Tutorial: Fitting a Nanobody to the Helical Face of an RNA-Processing Protein

A single tyrosine on a helix is the most distinctive feature of this site, because two separate loops of the binder lean on it at once. The target is regulation of nuclear pre-mRNA domain-containing protein 2, and the binder is a nanobody. Every pose described here is a computer model, and every effect on binding is a prediction made from such models, not a measurement.

Target sequence: HSAAGGSLESTLNRKLQNVTNTMDSIQGLSTWCIDNKKYHSVIVRHWIKCLRKSDASHRLNLLYLANDVIQNCKRKNAIVYRTAFAEVLPDAFHSNRAARRTDHASYSCFCGSSGKCGHG

Starting binder sequence: QVQLQESGGGLVQPGGSLRLSCAASGRIRSNDLMSWFRQAPGKEREFVATAIGGGDASFYADSVQGRFTVSRDNAKNTVYLQMNSLKPEDTAVYYCAIPRLRPGSGPAAYWGQGTQVTVSS

In silico complex, binder last:
């Protein structure tokens, strides 16, 4: 039996908004995602929604979260996350959703050349 | 510290292909996001592609989706960008980058020196 969907979604949104730029924080949330793998579709949907609203610094936190989940999901019996993230990552029509805000502000967090990663 | 060196750029006709390489040396982690950016004259540097999950997945800008493929060879600490169906608007200096988390400060990245790609008749 799953937790109530609203309670999970409320908890998930709070966790995504609050993950910090430390590997302990990211790995903690990654573990939580893997432990809740039966809700993988909800988790990934909220991840992309949060990423689209985030400034450059927080986008990097969320990218490293996805990175950790994908890297560890086979070993931890959560391989469904590779498929779930593939629906929102590039290399397919739907994977462009993470980059649908294609203006320069959304991508500039990695470049540093503008000095205005995410205009934050 | 990390050093990045791009190679494989050149002059190619529209519709052609090129394969870029980026060799990384120094303290490289399996969980590093290894990414490609590009900068055309007079424009800001823009994201192109990243290998994520140690290379198990990839993420692309809309403008290159379906034409470019990023891959990663973890044994060689090298990331590749296969560029097919090239267009004049792909003309740019292509940069390899590893963005890293910096607790207590903003994000920072290691950058290579770039390799020029020119798509012209």

Residues are numbered sequentially along each chain as shown. The tyrosine is target Y64. In the starting model, binder L33 in CDR1 packs against it and forms a backbone hydrogen bond to it, while P99 and L101 in CDR3 also reach it. Nearby, binder I52 in CDR2 rests on target A66 and N67, F59 lies against target L89, and D56 pairs its negative charge with target R82. Each mutant below is compared with the parent sequence, meaning the best design so far.

1. The first mutant carries F59L + P103R. In the parent sequence, F59 in CDR2 packs on target L89, and P103 in CDR3 packs on target T22. With F59L + P103R, the binder likely ranks above the parent sequence, and it becomes the new parent. L59 now packs on target L63 and F93, while R103 finds no lasting partner. Leucine and phenylalanine are both oily, so the contacts don't settle why the pair helps, or which edit matters.

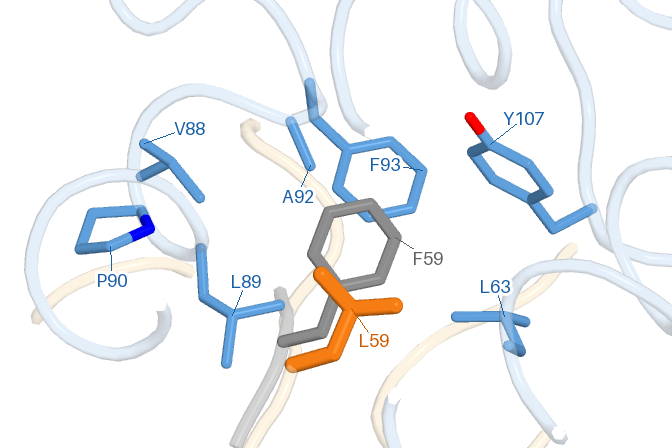
The F59L edit, with the old side chain in gray, the new one in orange and target residues such as L63, L89 and F93 in blue. Throughout, dashed lines are the polar contacts of just the one model drawn; a bond that most other predictions lack is treated as absent in the text.

2. The next mutant, L101K + A108R, changes two CDR3 positions. L101 sits among target N21, M23, I26, L60 and Y64, while A108 makes only slight contact with target G118. This variant is predicted to be strongly destabilizing for binding, so the parent sequence stands. K101 keeps only Y64, R108 gains little, and binder D56 loses its salt bridge with target K74. A likely reason is that a charged lysine is a poor substitute for leucine in a largely oily pocket.

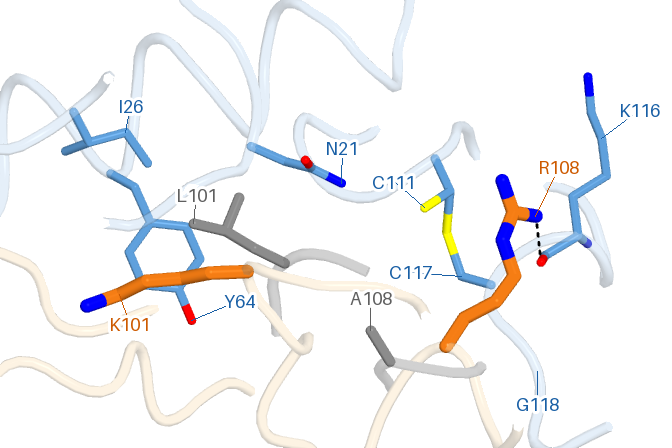
The L101K and A108R edits near target N21, I26, Y64 and G118.

3. Consider D56T + L59E, both in CDR2. D56 forms a salt bridge with target K74 and packs on R82; L59 packs on target L63 and F93. Relative to the parent sequence, the predicted affinity is neither raised nor lowered, and the edits are not carried forward. T56 now packs on target I70, E59 forms a salt bridge with target R52, and the binder shifts in its pose. Perhaps the new charge pairing offsets the one that is lost, though the two edits can't be judged separately.

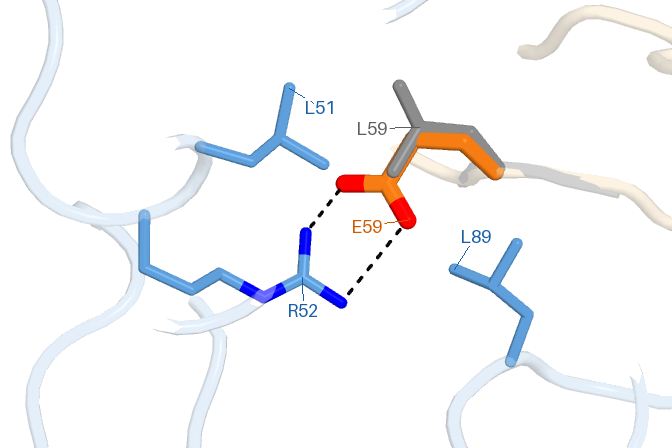
The L59E edit, with the old binder laid onto the new pose, near target L51, R52 and L89.

4. S30W + G54A + A109Q touches three loops. S30 in CDR1 gives a backbone hydrogen bond to target Q71, G54 in CDR2 lies lightly near N67 and Q71, and A109 in CDR3 brushes C111, C117 and G118. The S30W + G54A + A109Q mutant is predicted to compromise affinity for the target, and the parent sequence is kept. W30 retains the backbone bond and adds packing on target D68, Q71 and N72, but the pose shifts, and D56 loses its salt bridge with K74. The bulk of tryptophan may contribute to that shift, although three edits arrive together.

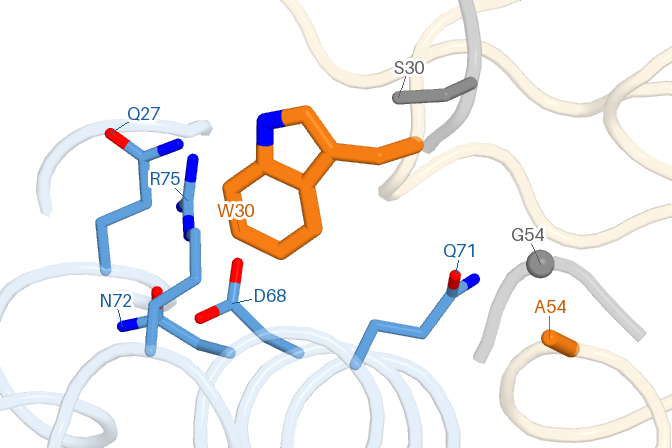
The S30W and G54A edits beside target D68, Q71 and N72.

5. L33I + G54D pairs a CDR1 edit with a CDR2 edit. L33 packs on target Y64 and N67, and G54 has only faint contact with N67 and Q71. Judged against the parent sequence, L33I + G54D confers improved predicted binding to the target and is carried forward. I33 now packs on L63 as well and regains a backbone hydrogen bond to Y64, while D54 hydrogen-bonds to Q71. A plausible reason is that aspartate gives polar Q71 a polar partner that glycine, lacking a side chain, cannot; the share owed to each edit is unknown.

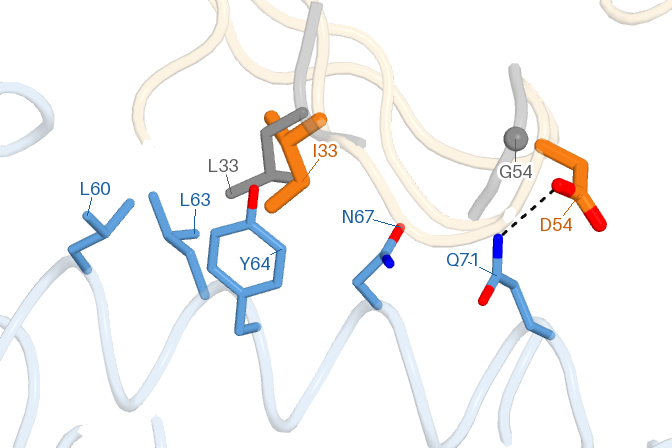
The L33I and G54D edits near target L63, Y64, N67 and Q71.

6. Here I52F + A57F brings two aromatic rings into CDR2. I52 packs on target N67 and I70, and A57 sits lightly by I70 and L89. With I52F + A57F, the binder likely ranks below the parent sequence, which remains in place. F52 reaches L89 and F93 as well, and F57 packs on I70 and R82. Those gains don't explain the result, but the pose shifts, and S30 loses its backbone hydrogen bond to Q71.

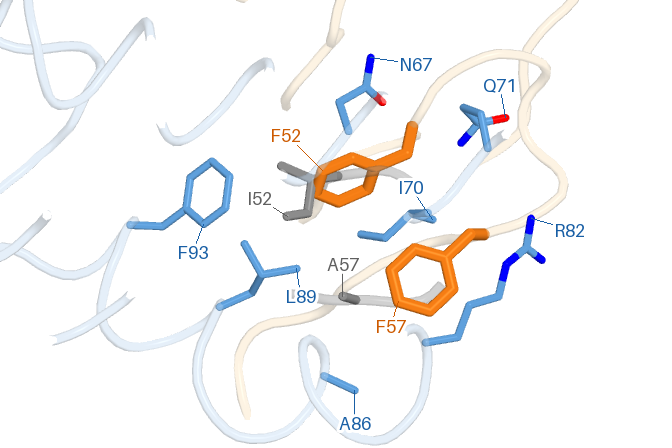
The I52F and A57F edits among target I70, R82, L89 and F93.

7. G53D + L59P alters CDR2 again. G53 makes a backbone hydrogen bond to target N67, and L59 packs on L89, F93 and F110. This variant is predicted to be strongly destabilizing for binding, and neither edit is kept. D53 only grazes R82, P59 keeps L89 and F93, and the binder takes up a different pose. The lost backbone bond to N67 may be part of the cause.

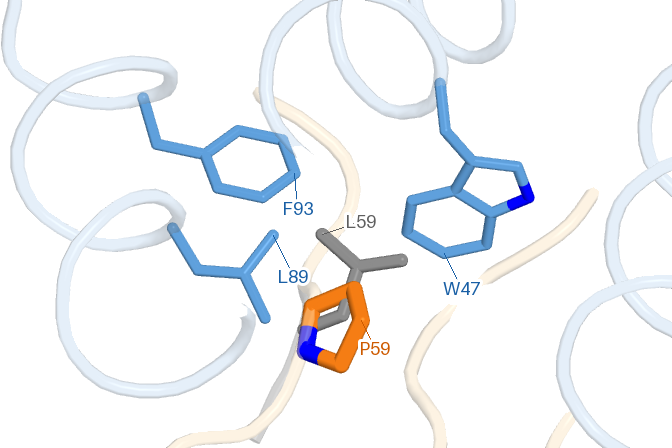
The L59P edit, with the old binder laid onto the new pose, near target W47, L89 and F93.

8. Consider S30G + L59F, the second of which brings back the starting phenylalanine. S30 holds its backbone hydrogen bond to target Q71, and L59 again packs on L89, F93 and F110. Relative to the parent sequence, the predicted affinity is greatly lowered, so the parent does not change. G30 keeps the backbone bond and F59 keeps L89 and F93, but D54 loses its contacts with Q71. That lost polar contact may matter, though the pose shift blurs the cause.

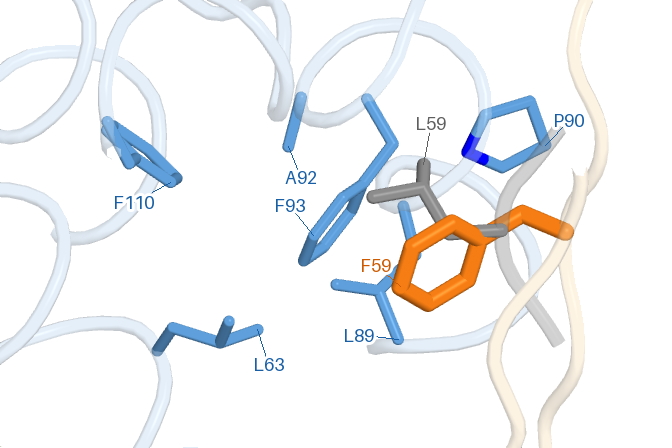
The L59F edit near target L89, F93 and F110.

9. S30G returns, this time with A57F. S30 offers its backbone bond to target Q71, and A57 lies lightly by I70 and L89. The S30G + A57F mutant is predicted to compromise affinity for the target, leaving the parent sequence as it was. F57 packs widely, on I70, R82, F85, A86 and L89, yet G30 no longer bonds to Q71 and neither does D54. Losing both polar links to Q71 is a possible reason.

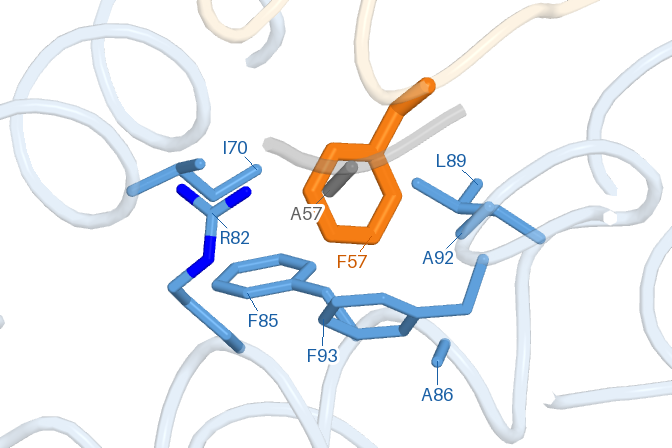
The A57F edit among target I70, R82, F85, A86 and L89.

10. L59F + G104K combines CDR2 with CDR3. L59 packs on target L89, F93 and F110, while G104 has no lasting contact. Judged against the parent sequence, L59F + G104K confers diminished predicted binding to the target, and it is set aside. F59 moves to L51 and L63, and K104 just grazes T22 and D24. The phenylalanine's departure from L89 and F93 may contribute, but the role of lysine can't be separated.

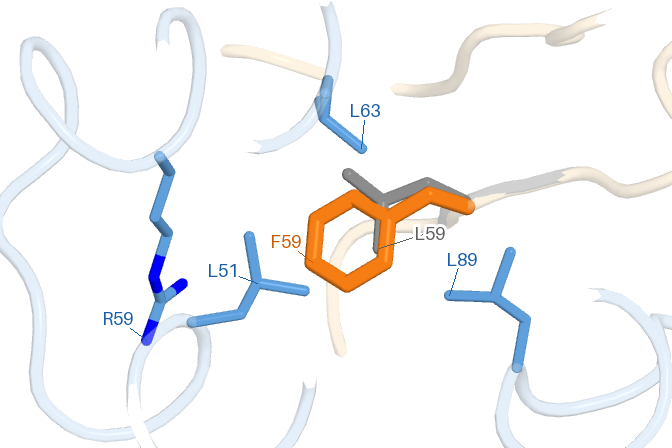
The L59F edit, with the old binder laid onto the new pose, near target L51, L63 and L89.

11. G53S + A57F + R100Q makes three edits. G53 forms its backbone bond to target N67, A57 is close to I70 and L89, and R100 in CDR3 lightly meets L60 and Y64. With G53S + A57F + R100Q, the binder likely ranks far below the parent sequence, which is retained. S53 keeps the bond to N67 and adds I70, F57 packs on I70, A86 and L89, and Q100 stays marginal. D56 and D54 lose their packing on R82 and Q71 as the pose shifts, but the contacts don't single out a cause.

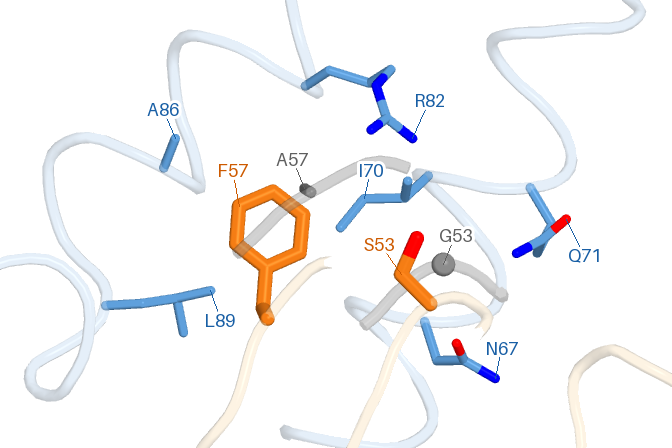
The G53S and A57F edits near target N67, I70, A86 and L89.

12. I52F + A57F + L59F places three aromatic residues in CDR2. I52 packs on target N67 and I70, A57 lies near I70 and L89, and L59 packs on L89, F93 and F110. This variant is predicted to be stabilizing for binding, and it becomes the parent sequence. F52 spans L63, A66, N67, I70 and L89; F57 covers I70, R82, A86 and L89; F59 meets L89, P90 and F93. Mutant 6 had the first two edits without L59F and fell short, so F59 seems to make the difference in their company, perhaps by completing a broad oily surface.

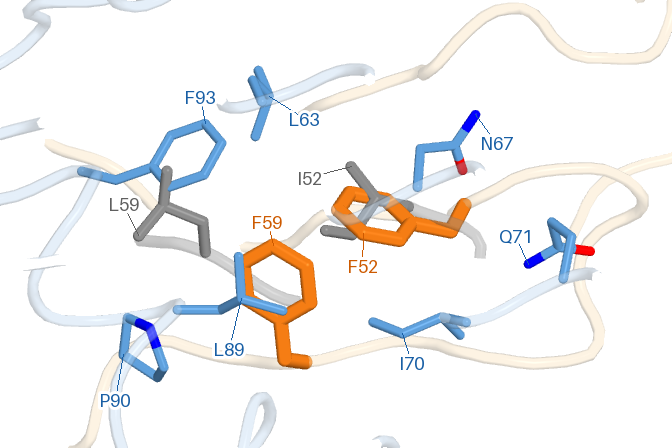
The I52F and L59F edits among target L63, I70, L89, P90 and F93.

13. N31K + F52L follows. N31 in CDR1 makes a backbone hydrogen bond to target N67, and F52 packs on L63, A66, N67, I70 and L89. Consider N31K + F52L: relative to the parent sequence, its predicted affinity is greatly lowered, and the parent is unchanged. K31 keeps the backbone bond, but L52 only skims L63, N67 and L89, in a different pose. The smaller leucine probably fills less of the space, though lysine may also play a part.

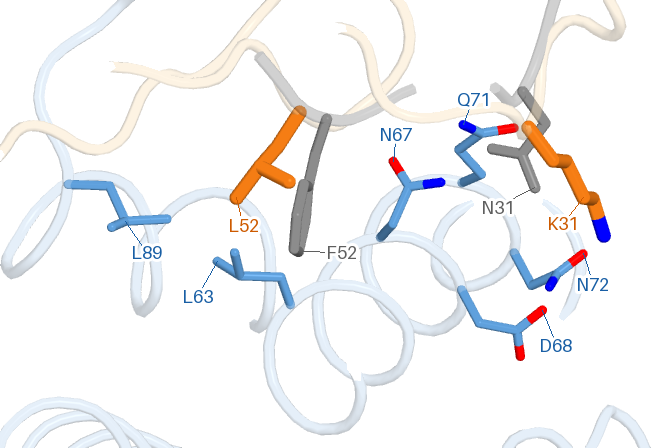
The N31K and F52L edits, with the old binder laid onto the new pose, near target L63, N67 and L89.

14. S35M + P99M + A109V works around target F110, which S35, P99 and A109 all touch; P99 also gives a backbone hydrogen bond to Y64. The S35M + P99M + A109V mutant is predicted to compromise affinity severely, so none of its edits is adopted. M35 turns to F93, M99 packs on L60, L63 and Y64, and V109 barely meets L60. All three replacements are bulkier than serine, proline or alanine, respectively, and may crowd this region, where contact with F110 is lost.

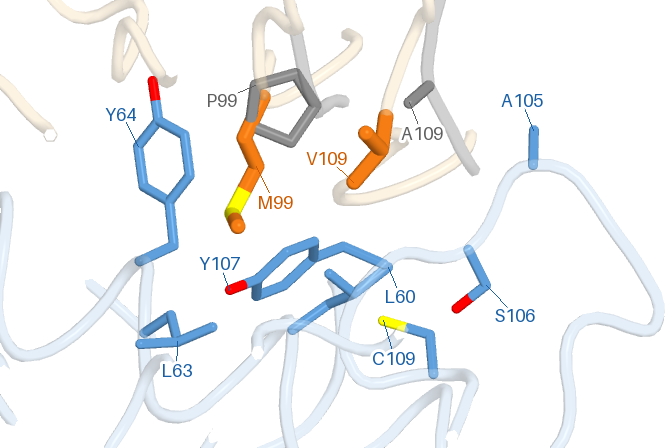
The P99M and A109V edits near target L60, L63, Y64 and Y107.

15. F52L + F59L leaves F57 as the only one of the three CDR2 phenylalanines. F52 packs on target L63, A66, N67, I70 and L89, and F59 on L89, P90 and F93. Judged against the parent sequence, F52L + F59L confers greatly diminished predicted binding to the target, and the parent holds. L52 keeps N67 and L89, and L59 keeps L89 and F93. Losing two aromatic rings probably thins the oily contact, but the edits aren't tested apart.

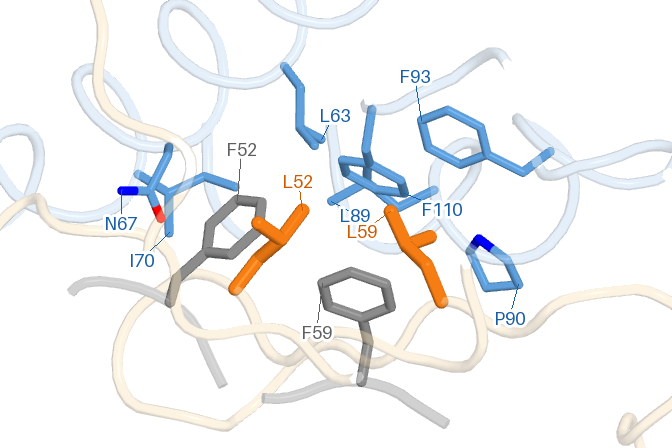
The F52L and F59L edits among target L63, I70, L89, P90 and F93.

The overall best is therefore the mutant from paragraph 12. It differs from the start by L33I, I52F, G54D, A57F and P103R, with F59 back to its original identity. It is predicted to bind far better than the start, with moderate confidence in the modelled interface.

Final binder sequence: QVQLQESGGGLVQPGGSLRLSCAASGRIRSNDIMSWFRQAPGKEREFVATAFGDGDFSFYADSVQGRFTVSRDNAKNTVYLQMNSLKPEDTAVYYCAIPRLRRGSGPAAYWGQGTQVTVSS

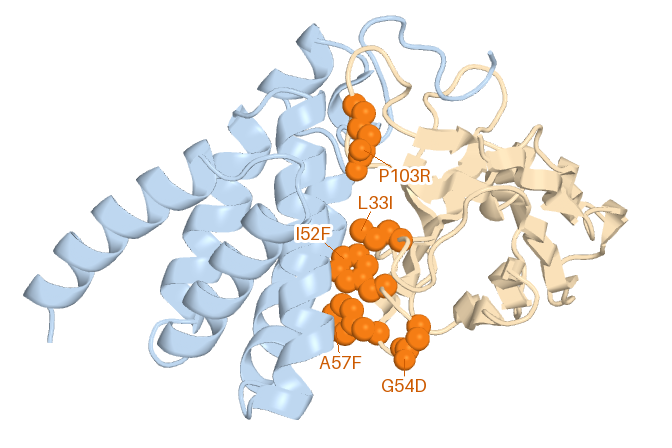
The whole final complex, with the target in pale blue, the binder in pale orange and the side chains that differ from the start as orange spheres.

What does this target want from a binder? The predictions favor a broad oily CDR2 surface against target L63, I70, L89, P90 and F93, supplied by phenylalanine at 52, 57 and 59 together. The set matters more than any one member: without all three, the phenylalanines tried at 57 and 59 do not reliably help, and leucine at 59 suits an earlier background.

Around Y64, the predictions favor isoleucine at 33, proline at 99 and an oily leucine at 101; lysine at 101 appears in a much weaker mutant, though alongside another edit. Small residues at 35 and 109 look suited to the area near F110, with the same caution. Glycine at 53 is the safest choice beside N67, since both replacements accompany large predicted losses. Serine at 30 is likewise best left alone, while aspartate at 54 arrives with an improvement and can meet Q71.

Aspartate at 56 can pair with the positive charges of K74 and R82, but its replacement by threonine, alongside glutamate at 59, leaves predicted binding unchanged, so its value is uncertain. Arginine at 103 comes with a gain but has no steady contact to explain it. Above all, the predictions advise against judging an edit by its new contacts alone: several mutants gain packing and still rank lower when the pose shifts or polar links are lost.